# Designing a nanobody against a DUF1871 family protein

The target is a small bacterial protein of the DUF1871 family, and the sequence used here may represent just one domain of it. The binding site takes in a long loop, the start of the helix that follows it, and a second patch where another helix gives way to a loop.

Target sequence: MSSAIEQARALHQKIKSVLMRDWDPIGVQAIPEAEDEYDSYVPTLYSMLISRKPVSEVFEYLAWLETEHMGLTVDRQRTLSIAEKLIDLA

The binder is a nanobody of 124 residues, numbered sequentially along the chain and not by an antibody scheme.

Starting nanobody: QVQLQESGGGLVQAGGSLRLSCTVSGRISSDSLMGWFRQAAGKGREFVAAMLWGDGRTYHTDSVKGRFTISKDSAKNTMYLQMNSLKPEDTAVYYCAHMDGPILNLREEYFDNWGQGTQVTVSS

Predicted structure:
Amino acid sequence: MSSAIEQARALHQKIKSVLMRDWDPIGVQAIPEAEDEYDSYVPTLYSMLISRKPVSEVFEYLAWLETEHMGLTVDRQRTLSIAEKLIDLA
Amino acid sequence: QVQLQESGGGLVQAGGSLRLSCTVSGRISSDSLMGWFRQAAGKGREFVAAMLWGDGRTYHTDSVKGRFTISKDSAKNTMYLQMNSLKPEDTAVYYCAHMDGPILNLREEYFDNWGQGTQVTVSS
């Protein structure tokens, strides 16, 4: 069985993978200089997942990032699908 | 308000080098993102490289990193793309592009101003 530390690291990595491969609202997934672009969001998402927050709260956090950090108009259906993927990791 | 003019394209043999230039008429703010995109025949336009004008941070797609280098000369309002170790797969029309604003976004739909493009052809 994996240790608690290894399980936490694995979940952090899965979150990062969803953000980079599936979410990626600013188009950096194939850009080595930007591989850490979303890393600052991972601890908050991790905390939400281990606390069993509803998908609506994960959605609202992603939507807030998209508007406040990235200046985007939220595609609600797309962003909800990402929140659902994140919830399913835990 | 910003006008972009590419130059430096041409025919080169595989393994060769070219340097593209993008001269900007108009104001380039320190918040600007300047980029290079390319479009091969029959394909969509793809990101190649970009730089934040003020702080000089650069981004390269993984297929060109180590071979292509983006740079600038601020006094001349000119951005460059040095392309080394060219491959036939690099054959495309190369466009420079510009976006104002402090927000990083590398998706082509967020770039407001585009040059006319310059052809790069790499023969084997």
């Amino acid at each position: 069985m994996s240790s608690a530390i290894e399980q936490a690291r694995a979940l952090h990595q899965k979150i990062k993978s969803v953000l980079m491969r599936d979410w990626d609202p600013i188009g950096v997934q194939a850009i080595p200089e930007a591989e850490d672009e979303y890393d600052s969001y991972v601890p908050t998402l991790y905390s939400m997942l281990i606390s069993r927050k509803p998908v609506s709260e994960v959605f609202e956090y992603l939507a807030w990032l998209e508007t406040e950090h990235m200046g985007l108009t939220v595609d609600r259906q797309r962003t909800l699908s990402i929140a659902e993927k994140l919830i399913d990791l835990a | 308000q910003v006008q972009l003019q590419e130059s430096g394209g041409g025919l080169v043999q595989a393994g060769g080098s070219l340097r593209l230039s993008c001269t900007v008429s108009g104001r380039i703010s320190s918040d600007s993102l300047m980029g290079w995109f390319r479009q091969a025949a029959g394909k969509g336009r793809e990101f190649v490289a970009a730089m934040l004008w003020g702080d000089g941070r650069t981004y390269h797609t993984d297929s060109v990193k180590g071979r292509f280098t983006i740079s600038k000369d601020s006094a001349k309002n000119t951005m460059y793309l040095q392309m080394n170790s060219l491959k036939p797969e690099d054959t495309a029309v190369y466009y420079c592009a510009h976006m104002d604003g402090p927000i990083l976004n590398l998706r082509e739909e967020y770039f407001d101003n585009w040059g006319q493009g310059t052809q790069v052809t790499v023969s084997s």

Every structure and every effect on binding described here comes from a computer prediction, not from an experiment. Each variant carries one replacement and is compared with the parent sequence, the best design up to that point.

In the starting model, the nanobody's CDR2 and nearby framework meet target residues A30 to A34. Its CDR3 loop lies against target I26, G27, V28 and I31, and also reaches target M70 and L72.

## CDR3 and the target loop around I26

What does L106V, in the nanobody's CDR3, do to the complex? Predicted binding is reduced. In the parent, L106 makes a backbone-to-backbone hydrogen bond with target I26 while its side chain rests against target V28 and I31. With valine, the prediction no longer settles on a reliable pose. Valine is still hydrophobic, but it is one carbon shorter and branches next to the backbone, so it may not reach both partners.

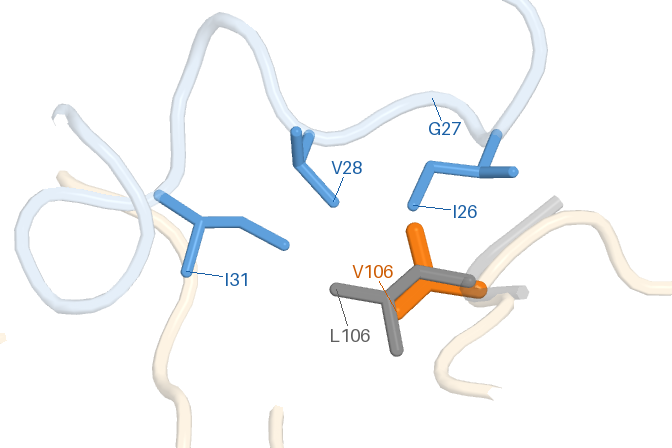
L106V beside target I26, G27, V28 and I31, with the old side chain in gray, the new one in orange and the target's residues in blue. Throughout, dashed lines are the polar contacts of just the one model drawn; the discussion ignores those that don't recur across predictions.

How does a smaller side chain fare, as in L106A? This variant is predicted to bind far more weakly, and its placement on the target is uncertain. Alanine has the backbone groups needed for the hydrogen bond to target I26, but only a methyl group to offer V28 and I31. The backbone bond alone is apparently not enough.

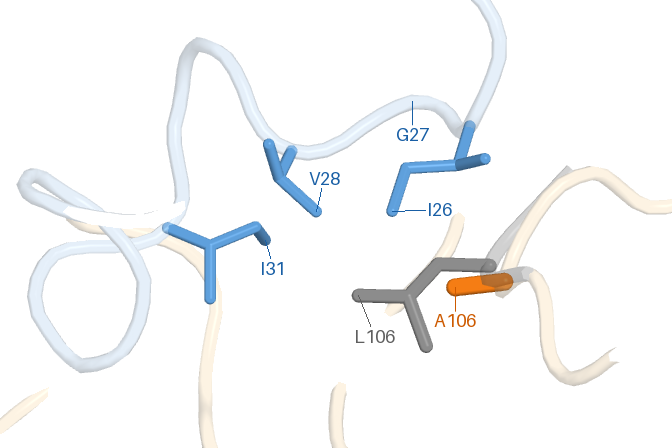
L106A laid onto the parent's pose, with target I26, G27, V28 and I31.

Two positions back along CDR3, what is the effect of L104M? It comes out far behind in the prediction. The parent's L104 lies against target I26, whereas the methionine variant has no dependable binding mode. The two side chains are similar in size and both nonpolar, so the contacts do not readily explain so large a loss. Leucine's branched shape may matter, either against I26 or within the nanobody's own loop.

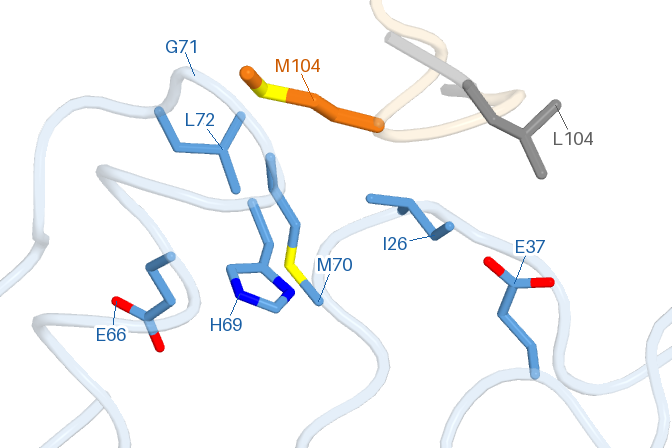
L104M laid onto the parent's pose, with target I26, E37, E66, H69, M70, G71 and L72.

Between those leucines sits an asparagine, so what happens with N105H? The replacement is predicted to be very damaging. N105 also touches target I26, and with histidine the nanobody cannot be positioned with confidence. The ring is bulkier than an amide and places its polar atoms differently, which could disturb this stretch of CDR3.

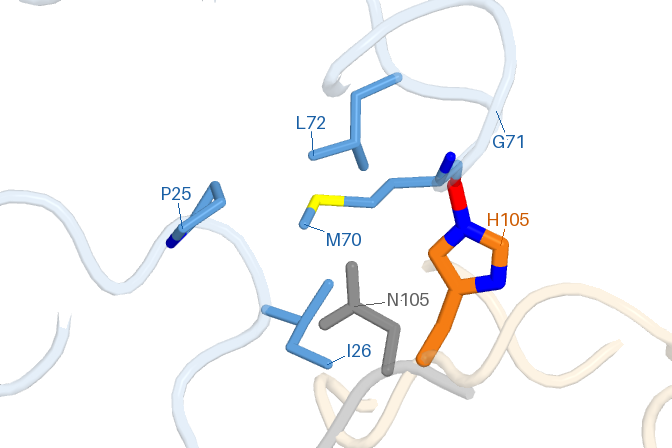
N105H with target P25, I26, M70, G71 and L72.

What if position 106 becomes polar, through L106S? The variant underperforms badly in silico and yields no trustworthy pose. Serine puts a small hydroxyl-bearing side chain where leucine covers target V28 and I31. Neither of those side chains can form a hydrogen bond, so serine probably gives up hydrophobic contact and gains nothing in return.

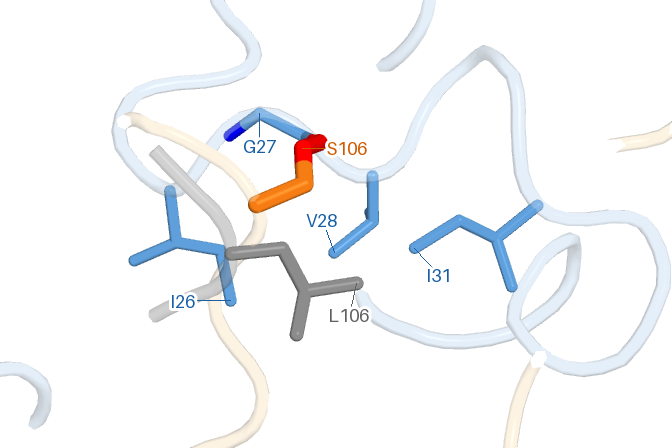
L106S with target I26, G27, V28 and I31.

And what of L106M, which keeps roughly the size and greasiness of leucine? Predicted binding is sharply reduced, and the docking is again uncertain. Methionine should be long enough to reach target V28 and I31, but it is unbranched and more flexible. The inference is that this spot selects for shape as well as hydrophobic character.

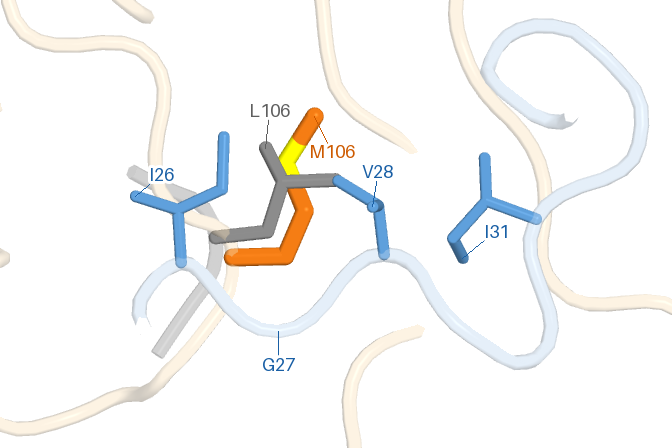
L106M laid onto the parent's pose, with target I26, G27, V28 and I31.

How does the interface respond to a positive charge introduced by L104R? The nanobody is predicted to bind much more weakly. Leucine's contact with target I26 gives way to a complex too uncertain to interpret. Arginine might be expected to suit a site so rich in acidic residues, but like methionine it lacks leucine's compact, branched end, which may be what this position needs.

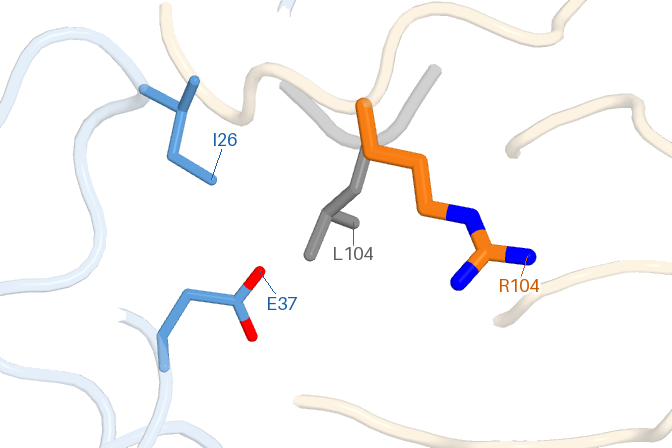
L104R laid onto the parent's pose, with target I26 and E37.

## CDR3 and the helix end at M70

What does arginine do one position earlier, in I103R? Predicted binding is improved, and this variant becomes the parent sequence. I103 touches only target M70, while R103 lies against both M70 and G71. Arginine's long hydrocarbon stem can plausibly take over the nonpolar contact while extending further along the target. Its charged tip may also suit the end of this helix, where backbone carbonyl groups tend to be exposed.

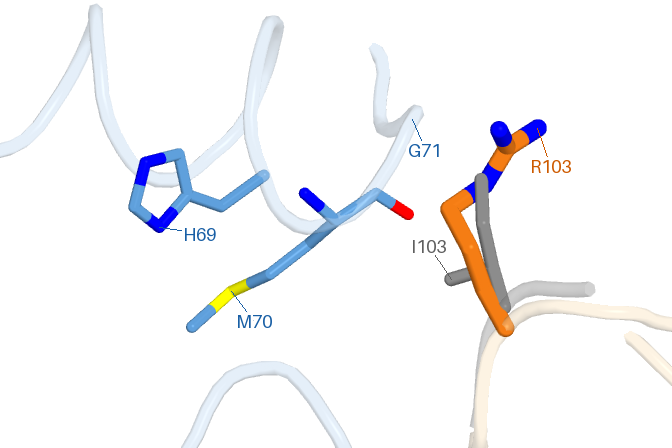
I103R with target H69, M70 and G71.

## CDR2 and CDR1

With R103 now in place, what follows from Y59A in CDR2? The variant falls far behind in the prediction. The nanobody's Y59 spans target I31, E33 and A34, and without its ring no convincing pose emerges. A broad aromatic side chain can cover several residues at once, so cutting it back to a methyl group likely removes a substantial part of the interface.

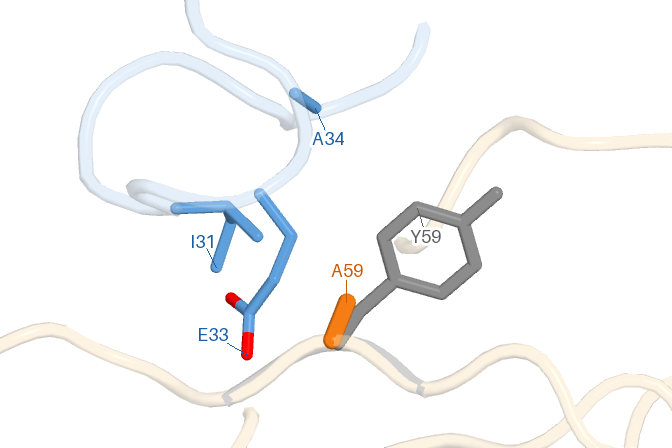
Y59A laid onto the parent's pose, with target I31, E33 and A34.

Over in the nanobody's CDR1, what does I28T change? Predicted binding is essentially unchanged, and the parent sequence is kept. Neither isoleucine nor threonine makes a lasting contact with the target from this position. That probably explains why a switch from nonpolar to polar is tolerated here.

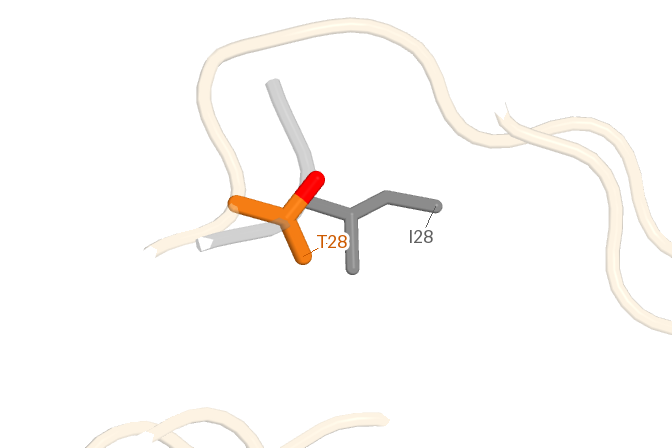
I28T in the nanobody, with no target residue close enough to be drawn.

## CDR3 across both target patches

What is the result of placing an acid in CDR3 with L106E? It is predicted to be severely damaging. The parent's leucine sits on target V28 and I31, but the glutamate variant finds no well-defined position. Burying a carboxylate against nonpolar side chains is costly because it must shed water, and the target's own acidic residues may add repulsion.

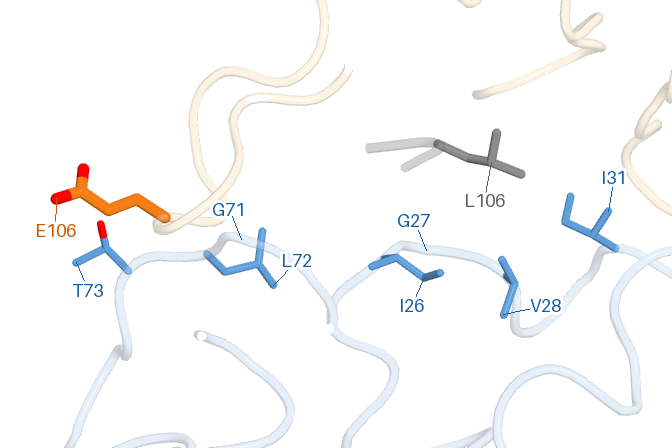
L106E laid onto the parent's pose, with target I26, G27, V28, I31, G71, L72 and T73.

How does an aromatic ring compare, in L106Y? This variant underperforms by a wide margin in silico, with no reliable pose. Tyrosine offers ample surface to target V28 and I31, but its flat, rigid ring may not fit while the backbone stays bonded to I26. Smaller, larger, polar and similarly sized side chains all trail leucine, which suggests a close fit of shape.

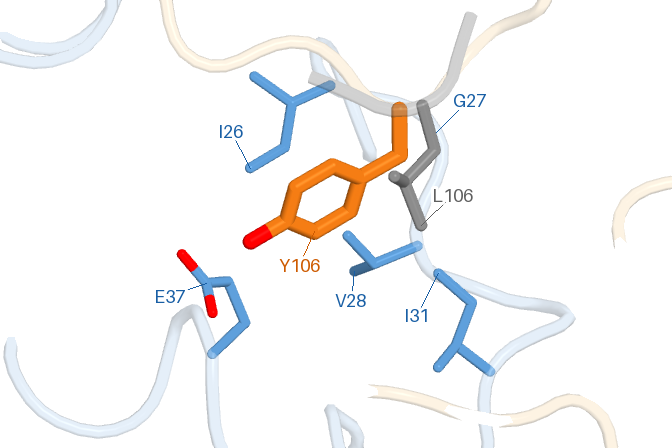
L106Y with target I26, G27, V28, I31 and E37.

What happens when the new arginine is exchanged, through R103N? Predicted binding is greatly reduced. The contacts of R103 with target M70 and G71 are replaced by an ill-defined complex. Isoleucine and arginine both have hydrocarbon surface to lay against M70, whereas asparagine is short and polar. Polarity alone therefore seems an unlikely source of arginine's advantage.

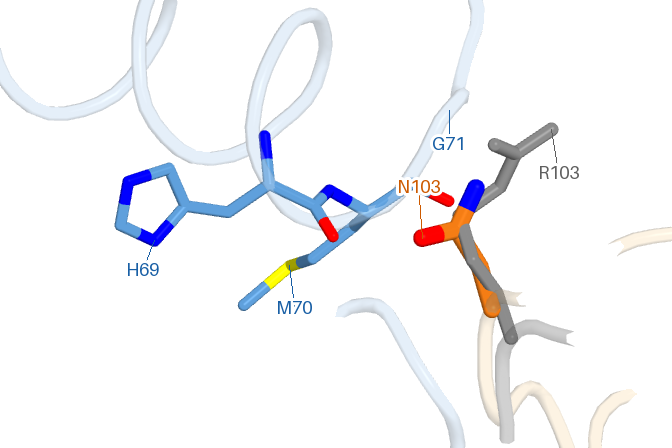
R103N with target H69, M70 and G71.

What about a smaller polar residue at position 105, as in N105S? The nanobody is predicted to bind far more weakly, and its orientation becomes doubtful. Serine may be too short to keep asparagine's contact with target I26. Since the larger histidine also does poorly, asparagine's particular size and hydrogen-bonding pattern may help shape CDR3, though the target contact alone cannot establish that.

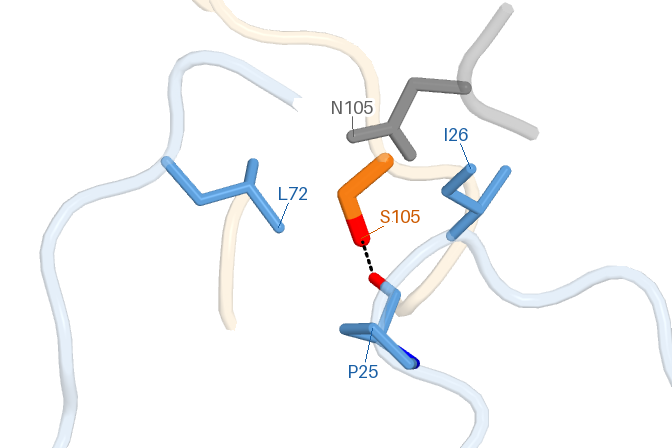
N105S with target P25, I26 and L72.

Further along CDR3, what is the effect of Y110A? It comes out ahead in the prediction and becomes the parent sequence, retaining R103. Y110 leans on target L72, while A110 has no persistent contact with the target. Losing a contact does not itself explain a gain. One possibility is that the bulky ring keeps the rest of CDR3 from settling against the target.

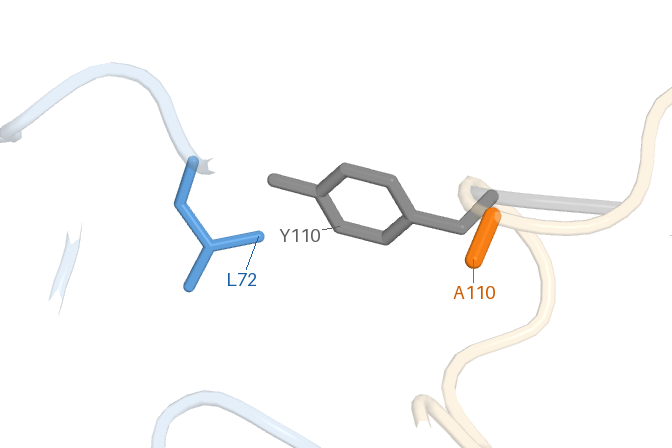
Y110A with target L72.

In this new parent, how does L104T fare? It underperforms heavily in silico and is not carried forward. The nanobody adopts a different pose, in which T104 touches target D75 in place of leucine's partner, I26. Threonine is shorter and more polar than leucine. Together with the methionine and arginine variants, this suggests that leucine's shape helps hold CDR3 in its original arrangement.

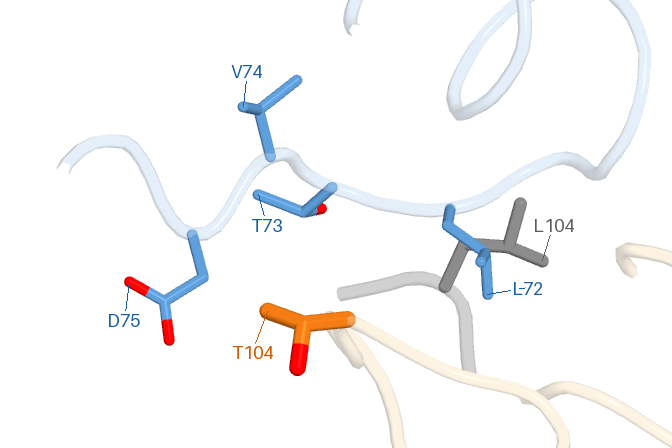
L104T with the parent nanobody laid onto the new pose, showing target L72, T73, V74 and D75.

## The resulting complex

The best design carries I103R and Y110A. It is predicted to bind much more tightly than the starting nanobody, although its modelled interface is only moderately confident.

Final nanobody: QVQLQESGGGLVQAGGSLRLSCTVSGRISSDSLMGWFRQAAGKGREFVAAMLWGDGRTYHTDSVKGRFTISKDSAKNTMYLQMNSLKPEDTAVYYCAHMDGPRLNLREEAFDNWGQGTQVTVSS

In this model, the nanobody's R103 still lies against target M70 and G71 and also hydrogen-bonds to the backbone of E68 and H69. Its R107 keeps contact with target I26, no longer rests on G27, and forms a hydrogen bond to the backbone of D24. These bonds are seen with both replacements present, so they cannot be credited to either alone.

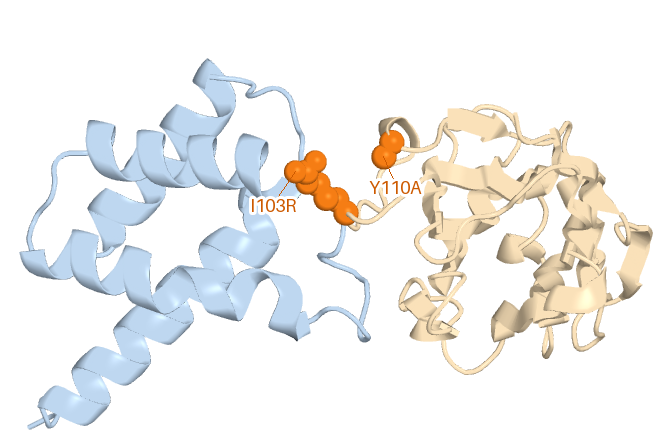
The whole final complex, with the target in pale blue, the nanobody in pale orange and the side chains that differ from the start as orange spheres.

## What this target wants from a binder

The predictions favor a CDR3 that fits closely around target I26, with leucine at nanobody position 104, asparagine at 105 and leucine at 106. L106 combines a backbone hydrogen bond to I26 with hydrophobic cover for V28 and I31. At the helix end near target M70, they favor a long arginine at position 103 over isoleucine, and strongly over asparagine. At position 110, small alanine is preferred to tyrosine, even at the cost of touching target L72.

On the other side of the interface, the predictions favor keeping the ring of nanobody Y59 over target I31, E33 and A34. The framework adds support, with F47 against target I31, H60 hydrogen-bonded to E33, D62 joined backbone to backbone with A30, and K65 forming a salt bridge with E33. These residues and R107 are never varied, so their importance is inferred only from the modelled contacts.

Nanobody position 28, away from the interface, accepts either isoleucine or threonine. The changes to avoid, on these predictions, are stripping the ring from Y59, putting a short polar residue at 103, and altering positions 104 to 106, where even conservative replacements reduce predicted binding.